The target is a bacterial transcriptional regulator of the XRE family.

Target sequence: MNNRVKELRKKLKLSGDKFGSKLGVKRSTISNLENQTRNLTEQMIKSICREFNVNEEWLRYGNGPMFNSLKEISLDELALDLTPLELNIIKAYFSLDKEIRQKAIAHFLDCLNKS

Starting minibinder sequence: SESMAEKLERLIERVEKVVEEVERESPKLKKKARIMSRILTQLRGAVVEAGDDEEKLREIKKRLKQRLRVFIRILKEANFDPEIIEELEKLAAE

The predicted pose of the binder on its target:
Amino acid sequence: MNNRVKELRKKLKLSGDKFGSKLGVKRSTISNLENQTRNLTEQMIKSICREFNVNEEWLRYGNGPMFNSLKEISLDELALDLTPLELNIIKAYFSLDKEIRQKAIAHFLDCLNKS
Amino acid sequence: SESMAEKLERLIERVEKVVEEVERESPKLKKKARIMSRILTQLRGAVVEAGDDEEKLREIKKRLKQRLRVFIRILKEANFDPEIIEELEKLAAE
């Protein structure tokens, strides 16, 4: 697993400093992971996969491609287009319990069908 | 000579450097710049995965340009540094 972190970083042509910066950690943390003096935590694995769109099965076990396929519209791309108000509305919506969200959606769809 | 993949990687890298400058210089735009930077890093990974598949590389380049034009619009609406906006517009035209 740790040797694939180094493989990933080199494939992306990122220095240890830049790679660490994107993950919110110091260059020394990356060096220690690559030299196997520090273990990958579950939090770090998920951060790598999210930040670089890495296939988790590849990172953990070497299975499949290094990167996942790009979606037609990613959540990051959608968030880029949104105003701060729209982002706050979306955050408020997802802070609701699932049952409340389902009721809100059902009501919204009912209103659209009347138009 | 340089392959389509190598040219696209360099273009992404140049855009990344400018976006990182925006992140450092603007507390107001920091979140948007970080989102854009993540998009760019993931596009670099997509270029690596595409290899020499020119159709996929063209799709990645189109997607890069689309996202870059959105980011430029965000900078213009925020009245950000016109020299940085001009640099990004030149990159979007490549």
């Amino acid at each position: 697993m740790n040797n694939r972190v180094k493989e990933l970083r080199k494939k992306l042509k990122l220095s240890g400093d830049k790679f660490g910066s994107k993950l919110g950690v110091k260059r020394s943390t990356i060096s220690n992971l690559e030299n196997q003096t520090r273990n990958l935590t579950e939090q770090m694995i998920k951060s790598i996969c999210r930040e670089f769109n890495v296939n988790e099965e590849w990172l953990r076990y070497g299975n499949g491609p290094m990167f996942n396929s790009l979606k037609e519209i990613s959540l990051d791309e959608l968030a880029l287009d949104l105003t701060p108000l729209e982002l706050n509305i979306i955050k408020a919506y997802f802070s609701l319990d699932k049952e409340i969200r389902q009721k809100a959606i059902a009501h919204f769809l009912d209103c659209l069908n009347k138009s | 000579s340089e392959s389509m993949a190598e040219k696209l990687e360099r273009l992404i890298e140049r855009v990344e450097k400018v976006v990182e400058e925006v992140e450092r210089e603007s507390p107001k735009l920091k979140k948007k710049a970080r989102i854009m930077s993540r998009i760019l890093t993931q596009l670099r990974g997509a270029v690596v995965e595409a290899g020499d598949d020119e159709e996929k590389l063209r799709e990645i380049k189109k997607r890069l340009k689309q996202r870059l034009r959105v980011f430029i619009r965000i900078l213009k609406e925020a009245n950000f540094d016109p020299e940085i906006i001009e640099e990004l517009e030149k990159l979007a035209a490549e």

All structures and binding effects described here are computed predictions, and none has been tested in the laboratory.

## Round 1: Positions 39 and 49

I39L + E49I is predicted to weaken binding, so the starting design remains the current lead. On binder helix 2, L39 keeps isoleucine's contacts with target E77 and L80 and adds D76, while I49 rests against target F67, which glutamate only grazed. However, binder Q42 loses its hydrogen bond to the target E51 backbone, and binder R67 switches its salt bridge from target D81 to E77. These shifts may outweigh the added packing.

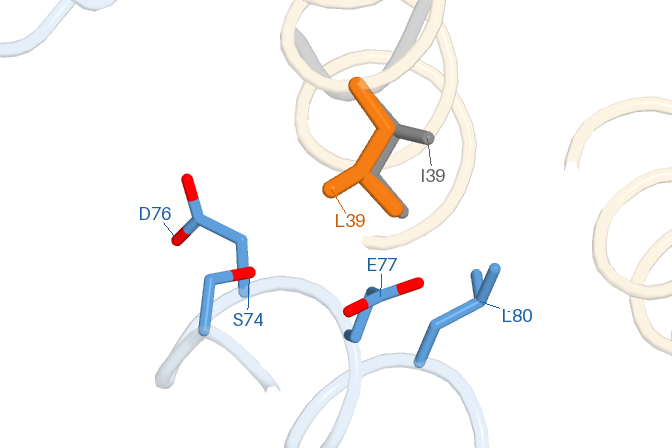
I39L near target D76, E77 and L80, with the old side chain gray, the new one orange and target residues blue. In every panel, a dashed line is a polar contact in that particular model; the description keeps to bonds found in a majority of the models.

## Round 2: Four charged residues

E9D + R44Q + E49P + R63E ranks far lower, and the binder can no longer be placed reliably. In the current lead, binder E9 pairs with target K13, R44 hydrogen-bonds to the target L12 backbone, and R63 pairs with target E77. Charge reversal at 63 could repel that glutamate, and proline could distort helix 2, but the individual effects cannot be separated.

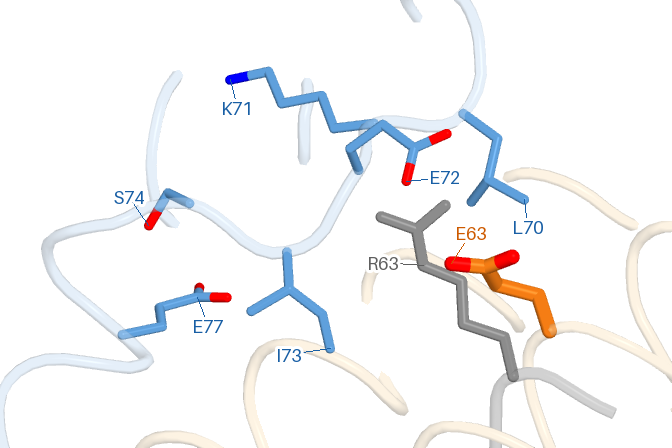
R63E beside target L70, I73 and E77.

## Round 3: Shorter side chains

E20D + V48A is predicted to be harmless but offers no gain and is not kept. On binder helix 1, the acid at 20 trades target K22 for K18, preserving a salt bridge. Binder A48 still meets target K11 but lacks valine's contact with F67, which appears dispensable here.

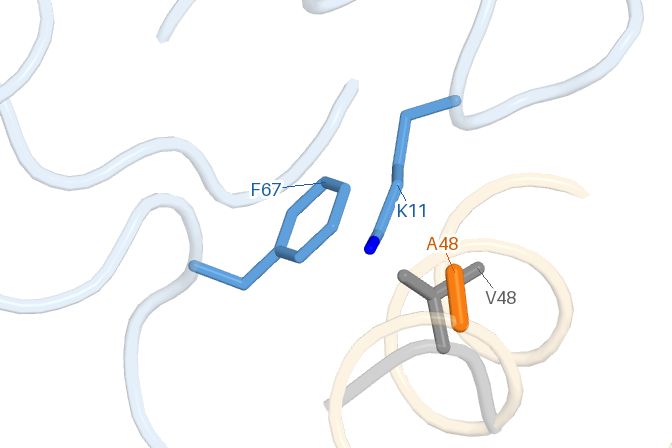
V48A beside target K11 and F67.

## Round 4: Positions 31 and 48

The predicted effect of K31Q + V48E is negative. Binder position 31 has no stable target contact before or after, while E48 retains target K11 and loses F67. Alanine lost that same contact without a net penalty, so a likelier cost is placing a charge near an aromatic ring, though K31Q may contribute.

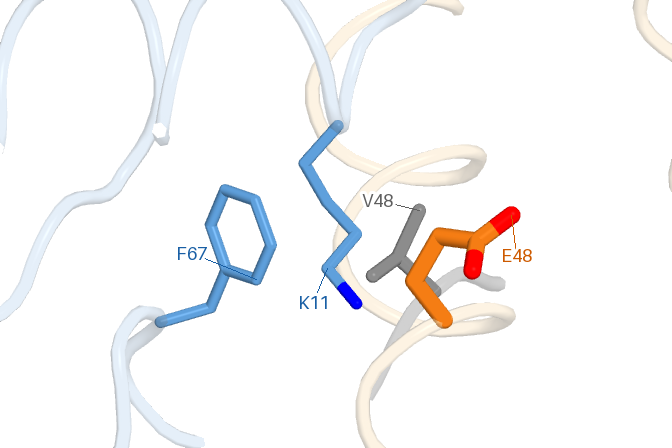
V48E beside target K11 and F67.

## Round 5: Neighbors on helix 2

R38L + I39Q ranks far below the current lead and yields no dependable model of the complex. Leucine cannot reproduce binder R38's salt bridges to target E51 and D76, and glutamine brings a polar group where binder I39 lies against target E77 and L80. Either could be responsible.

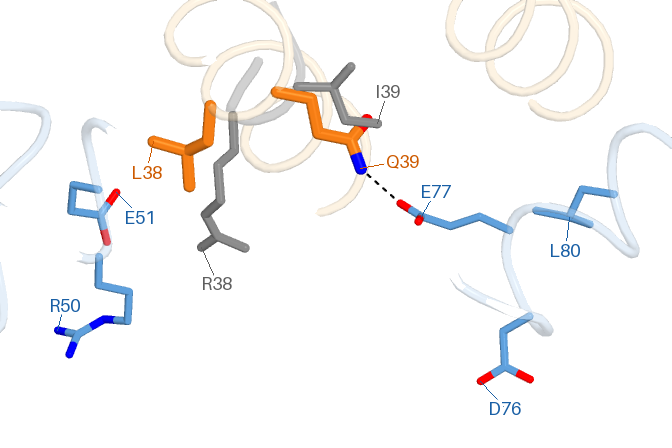
R38L + I39Q among target E51, D76, E77 and L80.

## Round 6: Positions 49 and 63

E49Q + R63H is predicted to strengthen binding and becomes the current lead. Binder E49 only brushed a target loop, whereas Q49 lies against its F67 and hydrogen-bonds to that residue's backbone. Unlike a carboxylate, an amide can donate hydrogen bonds as well as accept them, which may suit this loop.

On helix 3, H63 gives up arginine's salt bridge with target E77 and its contact with L70, while binder R73 gains a bridge to target D81. Q49 is a plausible source of the benefit, but neither change is tried alone.

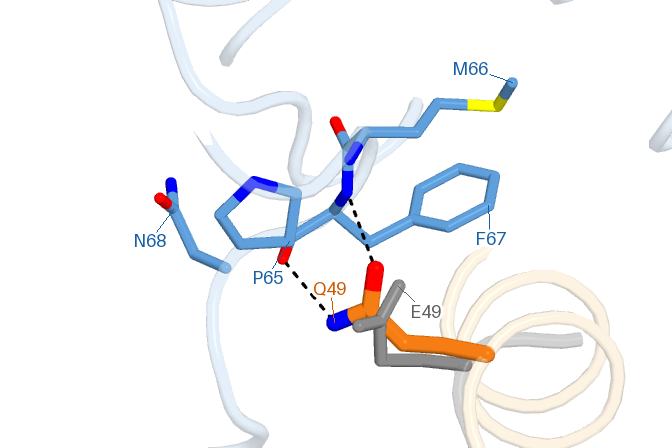
E49Q alongside target P65, M66, F67 and N68.

## Round 7: Glycine 45

G45L is predicted to be very harmful. Binder G45, on helix 2, sits just within reach of target L12 and F67, and with leucine there no convincing bound arrangement emerges. Glycine's lack of a side chain probably allows a close approach that leucine blocks.

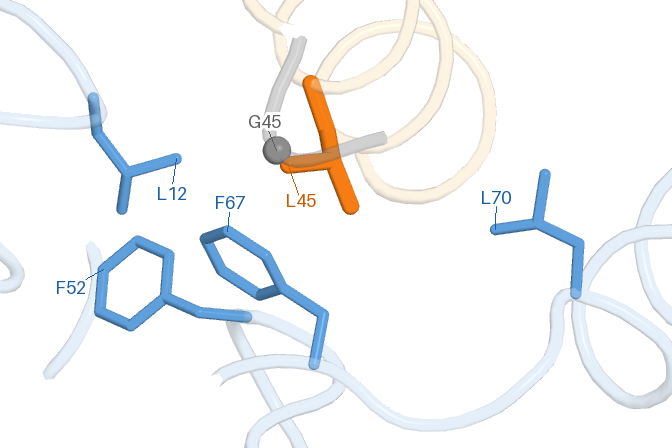
G45L among target L12, F52, F67 and L70.

## Round 8: Across helices 1 and 2

E20L + R38Y + V48A + Q49E ranks far lower, leaving the binder's placement uncertain. The changes remove the charges that link binder E20 to target K18 and binder R38 to target E51 and D76. They also shorten V48 and replace the Q49 amide, both next to target F67. V48A was tolerated in round 3, so suspicion falls more on the others.

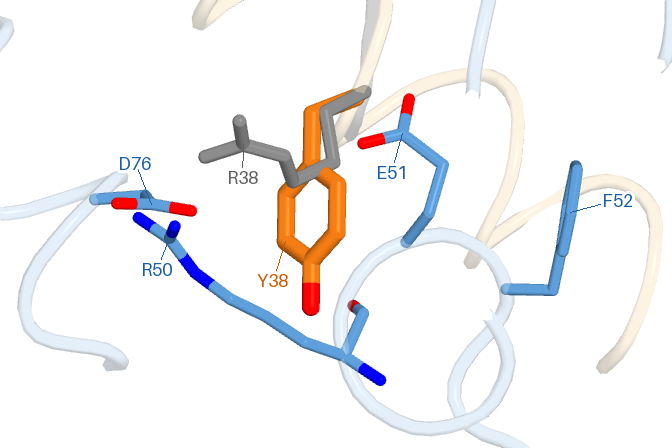
R38Y near target R50, E51 and D76, with the variant superimposed on the earlier design's pose.

## Round 9: Lysine 32

K32A leaves predicted binding about the same and is not adopted. On helix 2, binder K32 leans on target L80 and hydrogen-bonds to its backbone, whereas alanine hardly reaches it. Binder I35 gains contact with target E77, so the lysine's contribution may be either small or compensated.

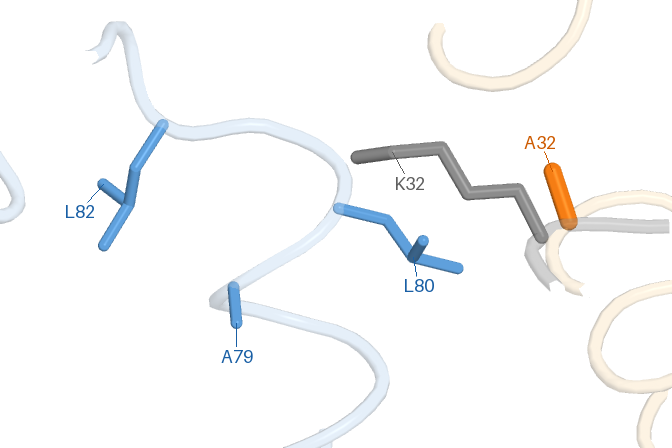
K32A next to target A79, L80 and L82.

## Round 10: Alanine 46

A46L is predicted to be helpful and joins the current lead. Binder A46 contacts target L70, and the larger leucine also reaches S69. Binder E59 and H63 now meet target L70, and binder M36 meets target L80, although binder I35, L43 and R44 lose some packing. This lone change earns the credit, probably by covering the hydrophobic target L70 more fully. Leucine thus has opposite effects at 45 and 46, adjacent positions that point in different directions from the helix.

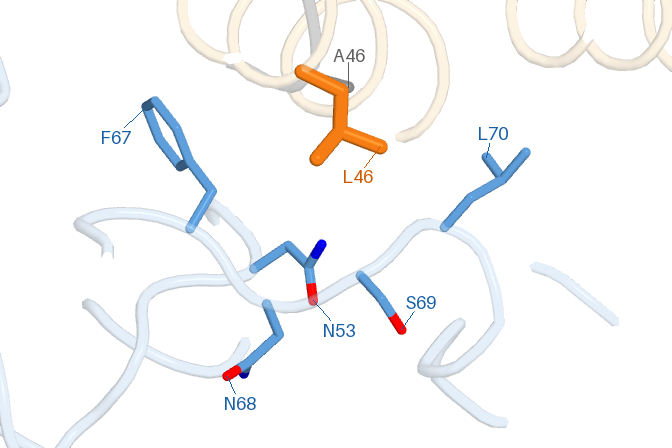
A46L near target N68, S69 and L70.

## Round 11: Positions 46 and 49

L46N + Q49E is predicted to weaken binding greatly. Binder N46 still touches target L70 and gains a hydrogen bond to the N68 backbone, but offers less nonpolar surface. Binder E49 lies against target P65 and F67 without glutamine's bonds to the M66 and F67 backbone. Hydrogen bonds from binder S37 to target K22 and binder Q42 to target E51 also disappear. The new bond apparently cannot repay these losses.

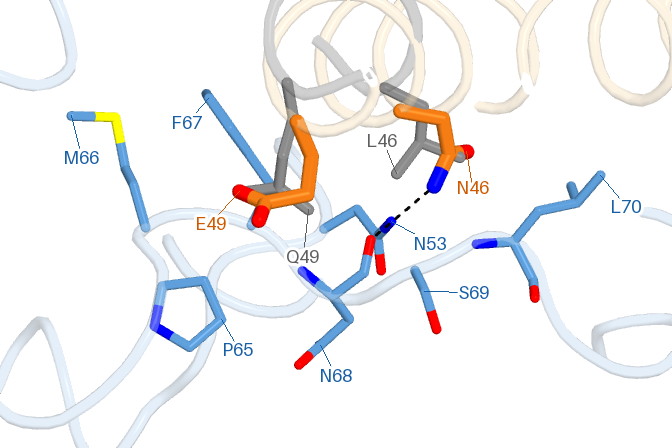
L46N + Q49E along the target stretch from P65 to L70.

## Round 12: Across three helices

E13N + R38K + L46K + H63N ranks far lower and gives no trustworthy complex. In the current lead, binder E13 only skims target K13, but R38 bridges target E51 and D76, and both L46 and H63 contact target L70. Lysine at 38 keeps the charge without arginine's broad hydrogen-bonding group, while lysine at 46 puts charge beside a hydrophobic residue. Both are plausible costs, though neither is isolated.

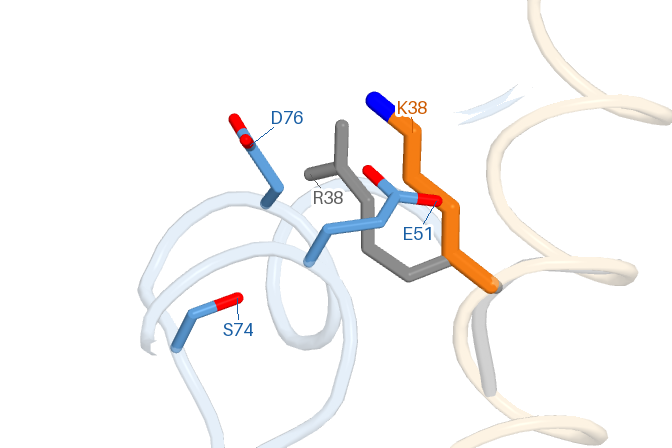
R38K near target E51, S74 and D76, with the variant overlaid on the earlier design's pose.

## Round 13: Across helices 2 and 3

The predicted effect of I35L + V48I + L64A + Q66K is positive, and all four enter the current lead. Binder I35 contacted only target L80, whereas L35 also reaches D76 and A79, suggesting that leucine's shape fits this helix better. I48 keeps valine's contact with target K11, and binder positions 64 and 66 remain without lasting target contacts. Meanwhile binder H63 exchanges target I73 for E77, and binder T41 and L46 lose some packing. The gain belongs to the set as a whole.

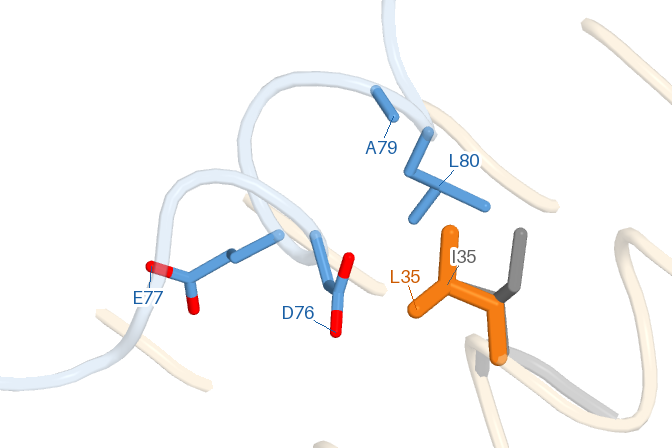
I35L beside target D76, A79 and L80.

## Round 14: Two valines

V15T + V70I ranks level with the current lead and is set aside. Binder position 15, on helix 1, engages the target in neither form. On helix 3, I70 meets target L80 and D81 just as valine does, so the extra carbon finds no new partner.

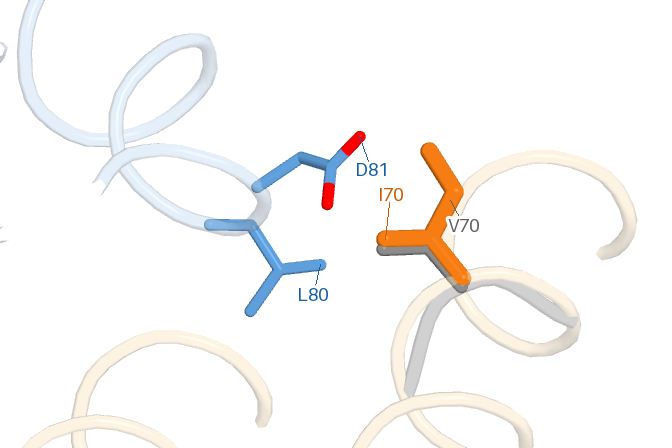
V70I beside target L80 and D81.

## Round 15: Positions 70 and 74

V70I + I74S is predicted to be roughly neutral and is not retained. Serine loses binder I74's contact with target L80, I70 only grazes target D81, and binder K32 loses its hydrogen bonds to the target backbone. Binder L43 gains contact with target I73. The contacts do not readily explain why so much loss costs so little.

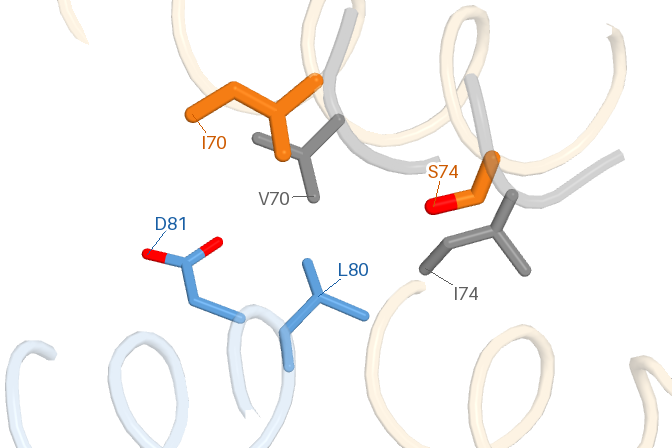
V70I + I74S near target L80 and D81.

## Round 16: Positions 63 and 67

With H63R + R67K the ranking hardly moves, and the current lead stands. Binder R63 keeps contact with target L70 and replaces histidine's hydrogen bond to E77 with a salt bridge. K67, like arginine, touches target E77 and pairs with D81. Restoring R63 without evident cost hints that E49Q mattered more in round 6, although the surrounding sequence now differs.

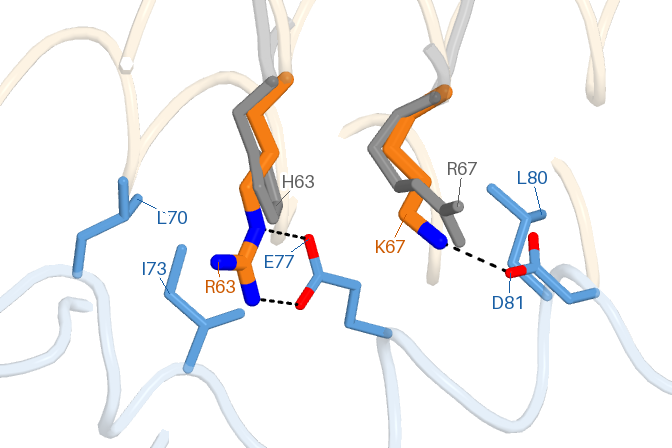
H63R + R67K facing target L70, E77 and D81.

## Round 17: Lysine 62

K62A is predicted to be harmless and is not carried forward. Neither residue at this helix 3 position holds a contact with the target. Packing between binder L35 and target L80, and between binder R67 and target E77, lapses without an apparent penalty.

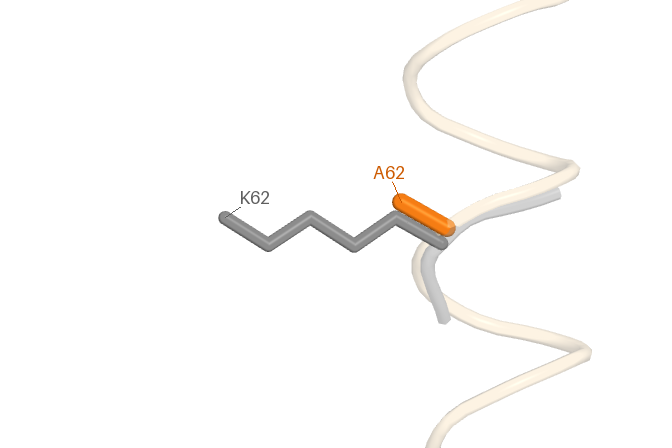
K62A, with no target residue near enough to show.

## Round 18: Alanine 5

A5G makes no appreciable difference to predicted binding, so the current lead is unchanged. This helix 1 position has no persistent target partner in either form. Glycine can destabilize helices, but no such cost shows in the ranking.

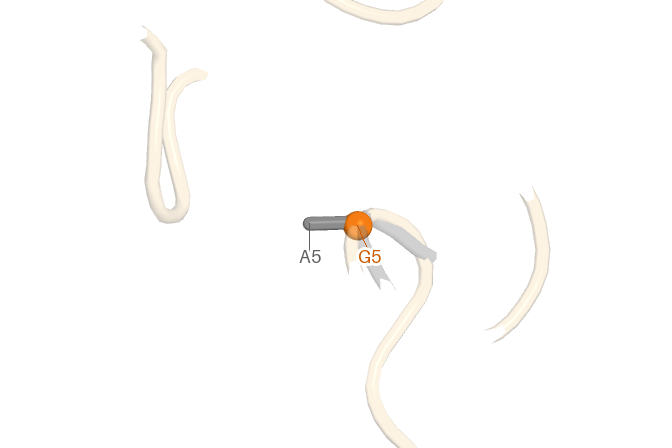
A5G, with no target residue close enough to appear.

## Round 19: Arginine 38

R38E is predicted to weaken binding severely, and the binder finds no well-defined position. Binder R38 forms salt bridges with target E51 and D76 despite the nearby positive charge of target R50. Glutamate probably turns those attractions into repulsion. This isolates position 38 as sensitive, though charge reversal may cost more than simply removing the charge.

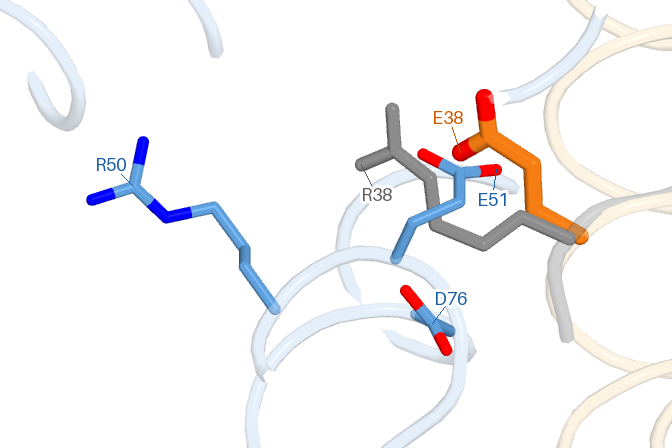
R38E among target R50, E51 and D76.

## The resulting design

The best design is the lead from round 13, which ranks far above the start and carries I35L + A46L + V48I + E49Q + R63H + L64A + Q66K. Its interface is modeled with confidence.

Final sequence: SESMAEKLERLIERVEKVVEEVERESPKLKKKARLMSRILTQLRGLVIQAGDDEEKLREIKKHAKKRLRVFIRILKEANFDPEIIEELEKLAAE

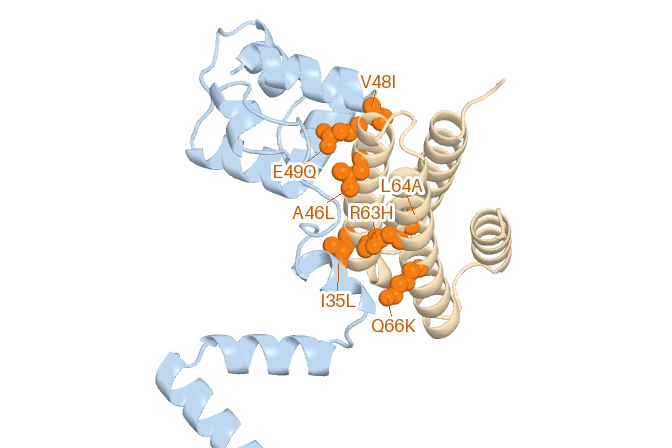
The final complex, with the target pale blue, the binder pale orange and side chains that differ from the start as orange spheres.

The predictions favor an interface built around binder helix 2, with arginine at 38 for target E51 and D76, glycine at 45, leucine at 46 against target L70, and probably glutamine at 49 for the backbone of target M66 and F67. Nonpolar side chains appear to suit binder positions 35, 39 and 48. Binder S37, T41 and Q42 add hydrogen bonds to target K22 and the R50 and E51 backbone, but were never varied.

Helix 3 appears more accommodating, accepting histidine or arginine at 63 near target E77, arginine or lysine at 67 for target D81, and valine or isoleucine at 70. The predictions most clearly disfavor negative charge at binder position 38 and bulk at 45. Combined changes also argue, less directly, against other replacements for R38, polar side chains at 46, and acids at 48 or 49.